Side-chain changes in a minibinder against Pcc1

The binder covers a surface of the transcription factor Pcc1, from Nitrososphaerota, made up of an exposed strand edge and the helical face beside it. The binder's second strand pairs with that edge, while its first helix lies against the helical face. All structures and binding effects described here are computational predictions that only experiments could confirm.

Target sequence: MTPNSPTPPEISAFIQIRFKKKNEMYAVLRSLIADNTDFPNGLSIEMSPRDDDNNLLLCLSSKVGFETLLNTINELLEHISIAQKVISHA

Starting binder sequence: PSPLELAERRLTERLEELLRKFEAAAEPGNPVEARFRVEVIPLGQVPGGPPLAKVILFIFIVRVDPPQ

Backbone model:
Amino acid sequence: MTPNSPTPPEISAFIQIRFKKKNEMYAVLRSLIADNTDFPNGLSIEMSPRDDDNNLLLCLSSKVGFETLLNTINELLEHISIAQKVISHA
Amino acid sequence: PSPLELAERRLTERLEELLRKFEAAAEPGNPVEARFRVEVIPLGQVPGGPPLAKVILFIFIVRVDPPQ
Repeated sequence: MTPNSPTPPEISAFIQIRFKKKNEMYAVLRSLIADNTDFPNGLSIEMSPRDDDNNLLLCLSSKVGFETLLNTINELLEHISIAQKVISHA
Repeated sequence: PSPLELAERRLTERLEELLRKFEAAAEPGNPVEARFRVEVIPLGQVPGGPPLAKVILFIFIVRVDPPQ
């Protein structure tokens, strides 16, 4: 009997981003929230700001394999880079 | 090499490439350093099926402020 339970492996990613200032952390968070309405099916993201040390924690889970997760991480990093540029020019 | 070991190696290579691109794209006034760890946690095995594992990526992005 071949296994016909195509449950892809679950992959979790924890991305911790340290910011110099709290307002920068929240500006990036708001930018990411605005962009996170178009997820691939089977991928979830949770975002948790921490005021004490201005760390933003992104928790990603993927049930559709690591390629989709890596592509999403790449897109998130590009958005973070853009948001940082906007903040630095504001 | 086991399927889990191949997956971990491929994932590590892909993460290194992705994070080095991110660091290289940083503006000179806003340098960043990105580090990562990959952990593969075996969860057991279903008879006749592939090994079960949880894969966890830890990505740390530091120094997202400009040098002064």

Each variant mutates the running best, initially the starting binder, and is compared with it.

1. Q: Binder Arg10, in the first helix, rests on target Phe66 and forms a salt bridge with target Glu67. What does tyrosine in its place do? A: The variant ranks better and becomes the running best. Tyr10 hydrogen bonds to target Glu67, and binder Ala7 now meets target Phe66. Binder Asn30 gains a hydrogen bond to target Ser88, and binder Asp65 a salt bridge with target Lys20, so the benefit may be spread across the interface.

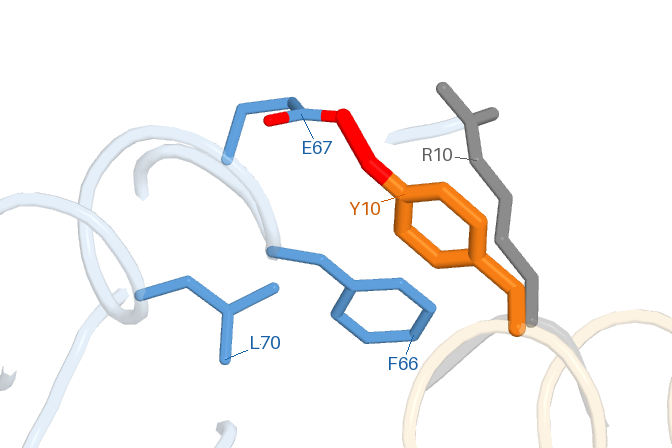
Tyrosine (orange) in place of Arg10 (gray), with target Phe66, Glu67 and Leu70 in blue. In every panel, a dashed line is a polar contact in that particular model; the text follows the consensus of the predictions, so the two can differ.

2. Q: Helix residue Leu18 touches target Ile73, Asn74 and Leu77, and strand residue Ile56 touches target Phe14. What follows from isoleucine in place of Leu18 and threonine in place of Ile56? A: The modelled interaction gets stronger, and both mutations are carried forward. Ile18 lies against target Leu70 and Asn74, while Thr56 keeps the contact with target Phe14. Isoleucine may fit the helical face better, and threonine generally suits strands, but neither can be credited alone.

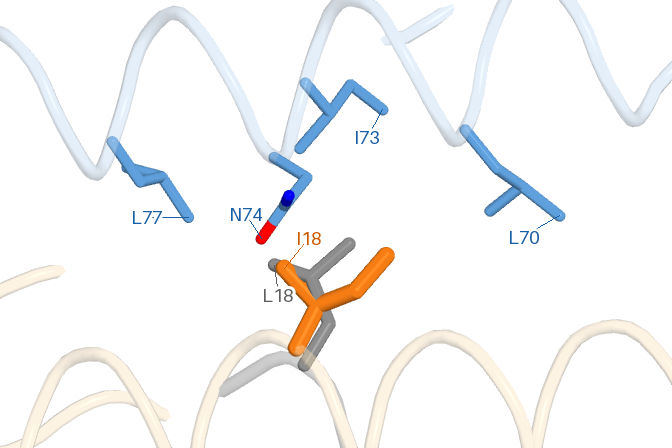
Isoleucine in place of Leu18, with target Leu70, Ile73, Asn74 and Leu77.

3. Q: Phe60, on the binder's pairing strand, leans on target Gln16. How does valine fare there? A: It ranks about the same and is not kept. Val60 only grazes target Gln16, and binder Arg63 loses its salt bridge with target Glu24, suggesting that neither contact contributes much.

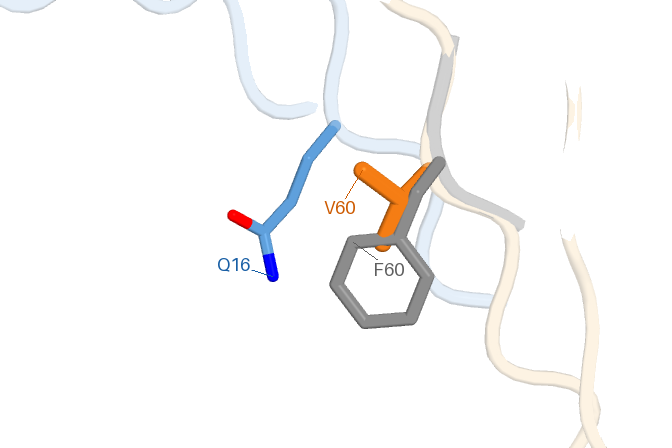
Valine in place of Phe60, with target Gln16.

4. Q: What happens with glutamine in place of Val64, a loop residue that just brushes target Lys20? A: The ranking hardly moves, and valine stays. Gln64 finds no lasting partner, so its amide apparently adds nothing.

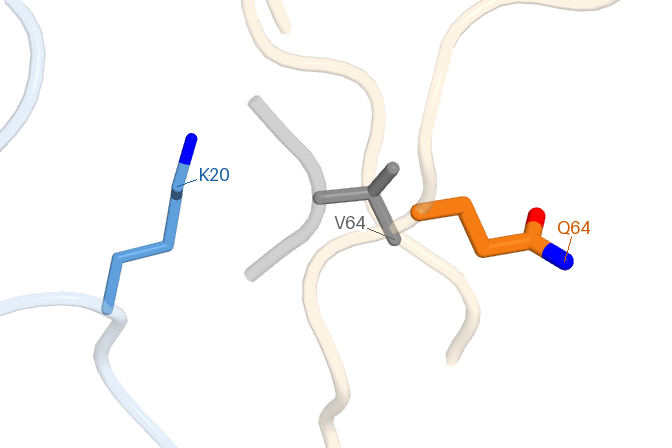
Glutamine in place of Val64, with target Lys20.

5. Q: Phe22, in the binder's helix, sits against target Leu77, Ile80 and Ser81. What does histidine do in its place? A: The variant ties with the running best and is set aside. His22 still touches target Leu77 and Ser81 and hydrogen bonds to the backbone of Leu77, a residue that binder Ile61 now also reaches. These gains may offset the lost contact with target Ile80.

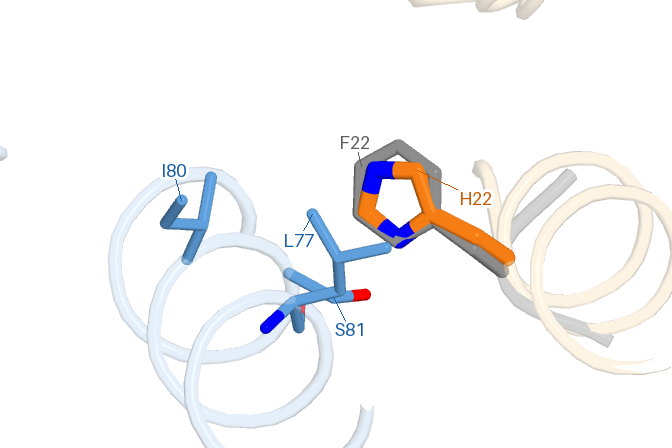
Histidine in place of Phe22, with target Leu77, Ile80 and Ser81.

6. Q: Binder loop residue Pro66 has no stable contact with the target. Does alanine there change the ranking? A: Not appreciably, so proline remains. Ala66 makes no lasting contact either, which probably explains the tie.

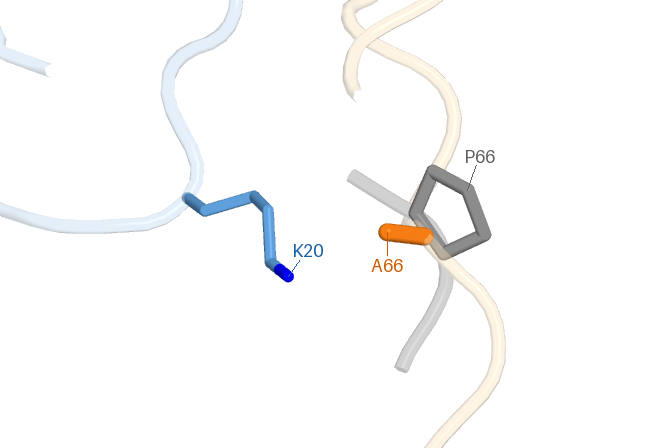
Alanine in place of Pro66, with target Lys20.

7. Q: Helix residue Leu15 contacts target Leu70, while loop residue Val46 has no regular partner. How does the binder fare with tyrosine in place of Leu15 and leucine in place of Val46? A: It ranks far worse, and both mutations are dropped. No reliable binding arrangement is predicted, so new contacts cannot be read. A bulky, polar-tipped tyrosine may crowd the hydrophobic packing between the helices, though the pair does not isolate it.

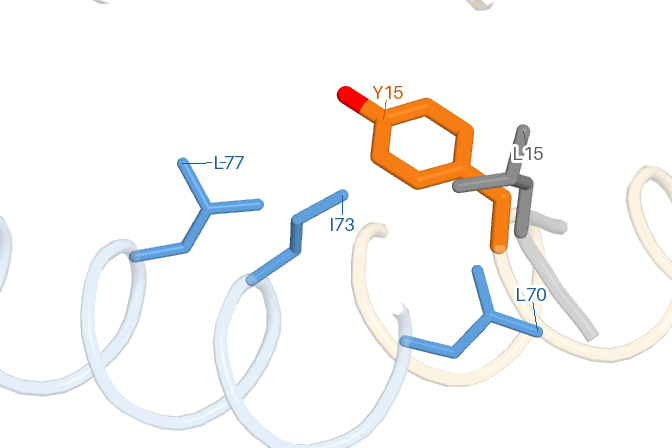
Tyrosine in place of Leu15, with target Leu70, Ile73 and Leu77.

8. Q: What comes of methionine in place of Leu19, a helix residue that scarcely reaches target Leu77? A: The modelled interaction is much the same, and leucine stays. The flexible Met19 settles against target Leu77, but binder Phe60 loses contact with target Gln16, perhaps an even trade.

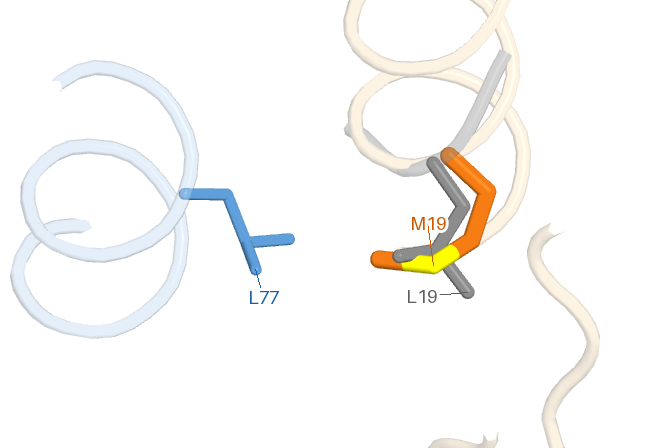
Methionine in place of Leu19, with target Leu77.

9. Q: Binder Leu57 makes backbone hydrogen bonds with target Ser12 and Phe14 and rests on target Ala13. What does threonine do at this strand position? A: The modelled interaction gets far weaker, so leucine is retained. The variant cannot be placed on the target with confidence. Threonine offers the same backbone groups, so the likely cause is the loss of leucine's longer, nonpolar side chain.

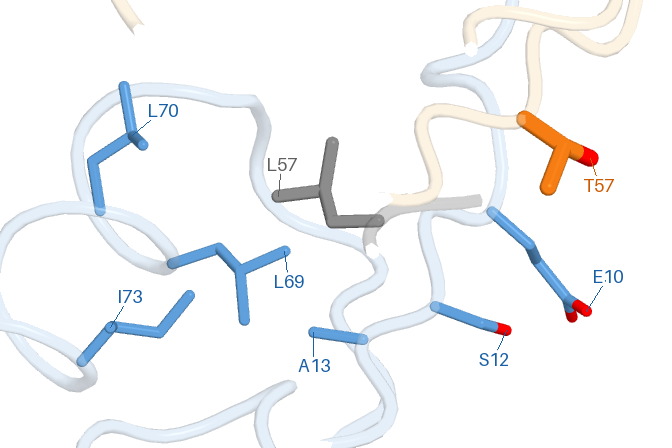
Threonine in place of Leu57, laid onto the earlier design's pose, with target Glu10, Ser12, Ala13, Leu69, Leu70 and Ile73.

10. Q: Strand residue Phe58 lies on target Phe14, and loop residue Val64 skims target Lys20. What about histidine in place of Phe58 with lysine in place of Val64? A: The pair ranks about level and is not adopted. His58 hardly meets target Phe14, and Lys64 holds no contact, suggesting that neither original side chain is essential.

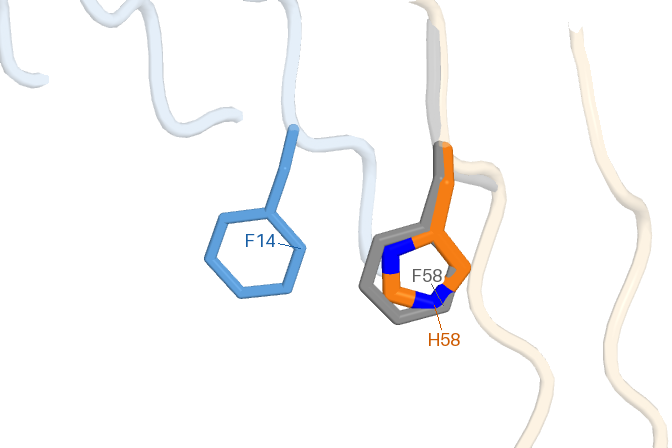
Histidine in place of Phe58, with target Phe14.

11. Q: On the binder's strand, Val55 touches target Ile11 and Phe66 and pairs with the backbone of target Ser12. Binder Ile59 touches target Ile15 and Ile73 and pairs with target Phe14 and Gln16. What follows from tryptophan in place of Val55 and tyrosine in place of Ile59? A: This variant ranks far worse and is discarded, with no trustworthy picture of the complex. Both original side chains reach between the target's strand and helix, where large rings probably lack room. Either mutation, or both, could be responsible.

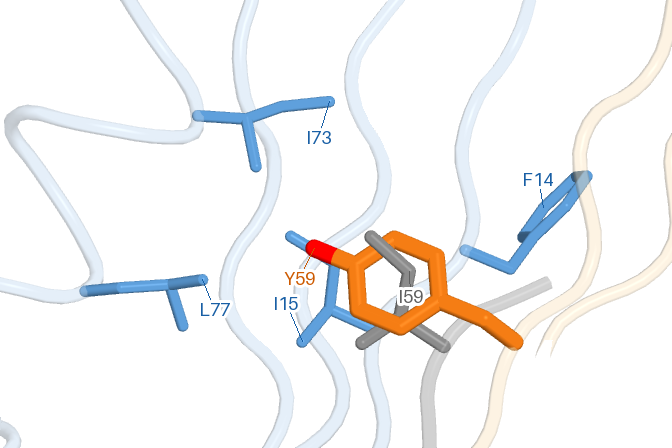
Tyrosine in place of Ile59, with target Phe14, Ile15, Ile73 and Leu77.

12. Q: Binder Phe60 contacts target Gln16, and binder Val64 lightly touches target Lys20. How do serine in place of Phe60 and glutamate in place of Val64 compare? A: There is little difference, and the running best stands. Ser60 only brushes target Gln16, Glu64 forms no steady salt bridge, and binder Arg63 comes near the similarly charged target Lys20. Both mutated positions again appear tolerant.

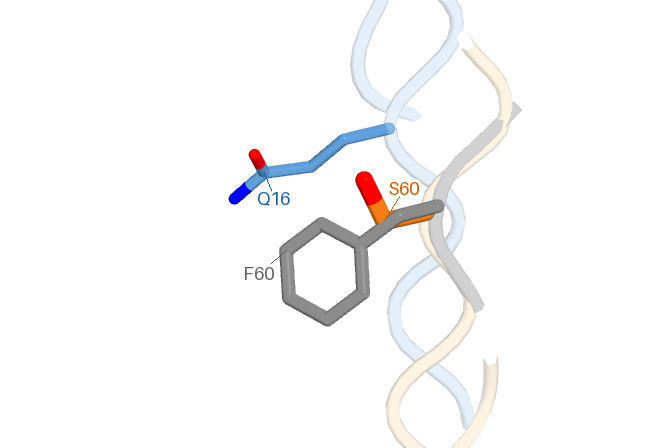
Serine in place of Phe60, with target Gln16.

13. Q: What does valine do in place of Ile59, which bonds to the target's strand edge and touches target Ile15 and Ile73? A: The rank is essentially unchanged, and isoleucine stays. Val59 keeps the backbone bonds to target Phe14 and Gln16 and the contact with Ile15, losing only Ile73. A slightly smaller branched, nonpolar side chain seems sufficient.

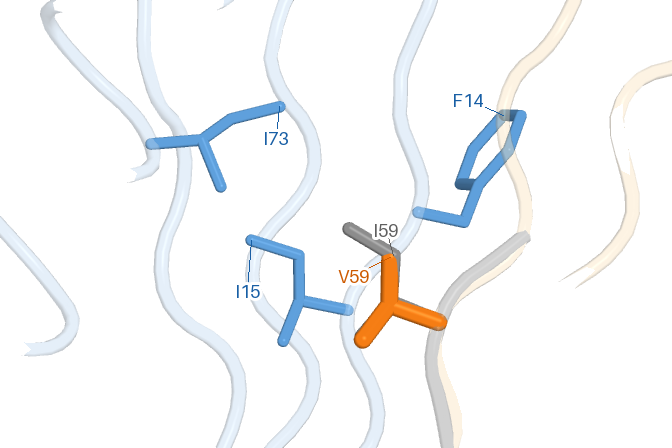
Valine in place of Ile59, with target Phe14, Ile15 and Ile73.

14. Q: Pro50 lies in a binder loop without a consistent target contact. What is the effect of tryptophan there? A: The modelled interaction holds about steady, and the mutation is left behind. Even this large ring finds no lasting partner, probably because the position lies outside the interface.

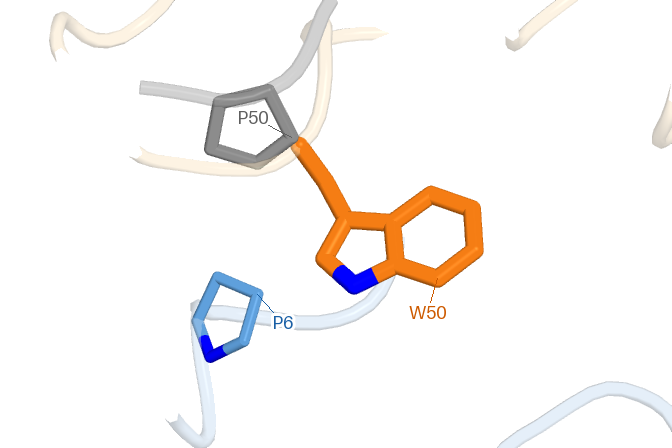
Tryptophan in place of Pro50, with target Pro6.

15. Q: In the running best, loop residue Asp65 only grazes target Lys20. How does proline fare in its place? A: It ranks about equally, and aspartate is retained. Pro65 has no stable target contact, but there was apparently little to lose.

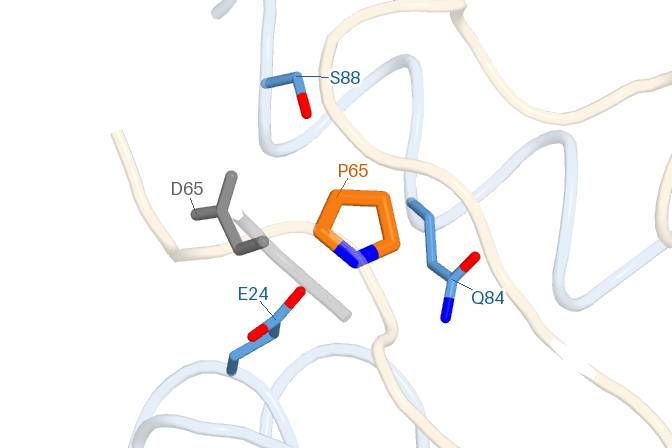
Proline in place of Asp65, with the old binder laid onto the new pose and target Glu24, Gln84 and Ser88 drawn.

16. Q: Arg63, at the end of the binder's strand, pairs with the backbone of target Arg18 and forms a salt bridge with target Glu24. What happens with glutamine there? A: The variant ranks better and becomes the running best. Gln63 gives up the salt bridge but keeps the pairing, lies against target Phe19 and Lys20, and hydrogen bonds to the Lys20 backbone. The backbone of binder Val64 also gains a hydrogen bond to target Lys20. The shorter, neutral side chain may let this segment settle closer to the positive lysine.

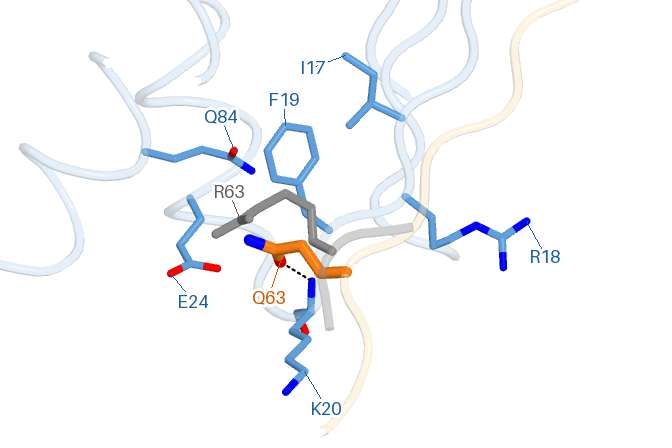
Glutamine in place of Arg63, with target Ile17, Arg18, Phe19, Lys20, Glu24 and Gln84.

17. Q: Binder Asp65 now forms a salt bridge with target Lys20. What does leucine do in its place? A: The modelled interaction gets weaker, so aspartate stays. Leu65 touches the lysine but cannot pair with its charge. Losing the salt bridge is the likely cost, which would also explain why proline is tolerated in the earlier design, where the bridge is absent.

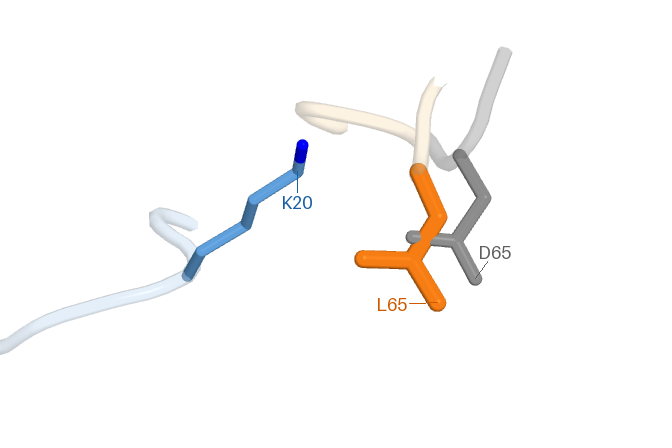
Leucine in place of Asp65, with target Lys20.

18. Q: Binder loop residue Glu27 touches target Lys85 and His89 and hydrogen bonds to target Ser88 and His89. How does aspartate compare? A: The two rank about the same, and glutamate remains. The shorter Asp27 only skims target Lys85 and Ser88. The contacts do not explain why this costs so little.

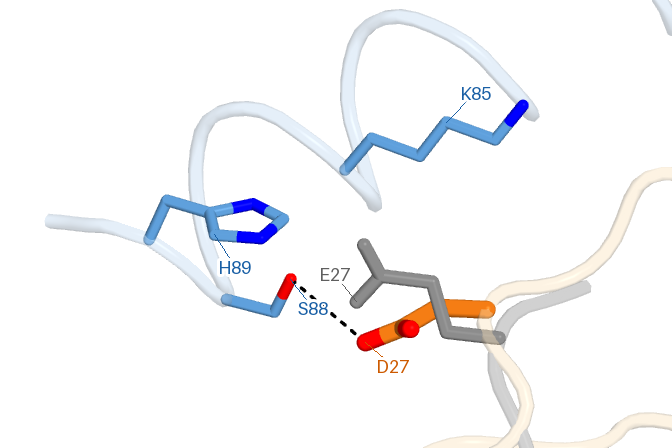
Aspartate in place of Glu27, with target Lys85, Ser88 and His89.

19. Q: What results from leucine in place of Phe58, the strand residue resting on target Phe14? A: The modelled interaction is about as strong, and the running best is unchanged. Leu58 also lies on target Phe14, so an aromatic ring seems unnecessary here.

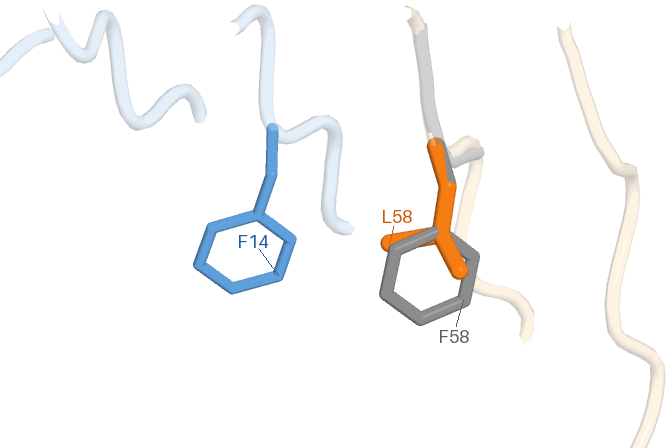
Leucine in place of Phe58, with target Phe14.

The overall best is variant 16, which carries Tyr10, Ile18, Thr56 and Gln63. It ranks far better than the start, and its interface is predicted with confidence.

Final binder sequence: PSPLELAERYLTERLEEILRKFEAAAEPGNPVEARFRVEVIPLGQVPGGPPLAKVTLFIFIVQVDPPQ

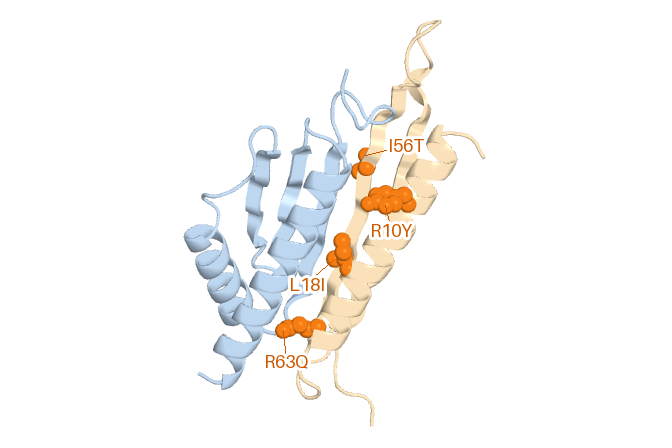
The final complex, with the target pale blue, the binder pale orange and the side chains that differ from the start as orange spheres.

Against Pcc1, the predictions favor a binder strand whose positions 55, 57, 59, 61 and 63 pair with the target backbone from Ser12 to Arg18. Branched, nonpolar side chains suit most of this row: valine at 55, leucine at 57, isoleucine or valine at 59, and isoleucine at 61, which is never varied. Near target Lys20, they favor neutral glutamine at binder position 63 together with aspartate at 65. Binder positions 58, 60 and 64 appear more forgiving.

On the helical face, the favored binder surrounds target Leu70 with its own Tyr10, Leu11, Leu15 and Ile18, offers Tyr10 and Arg14 as polar partners to target Glu67, and sets a ring at position 22 against target Leu77. The predictions argue against threonine at binder position 57 and against replacing a salt-bridged Asp65 with leucine. Large aromatics at 15, 55 and 59 also look risky, although that evidence comes only from paired mutations.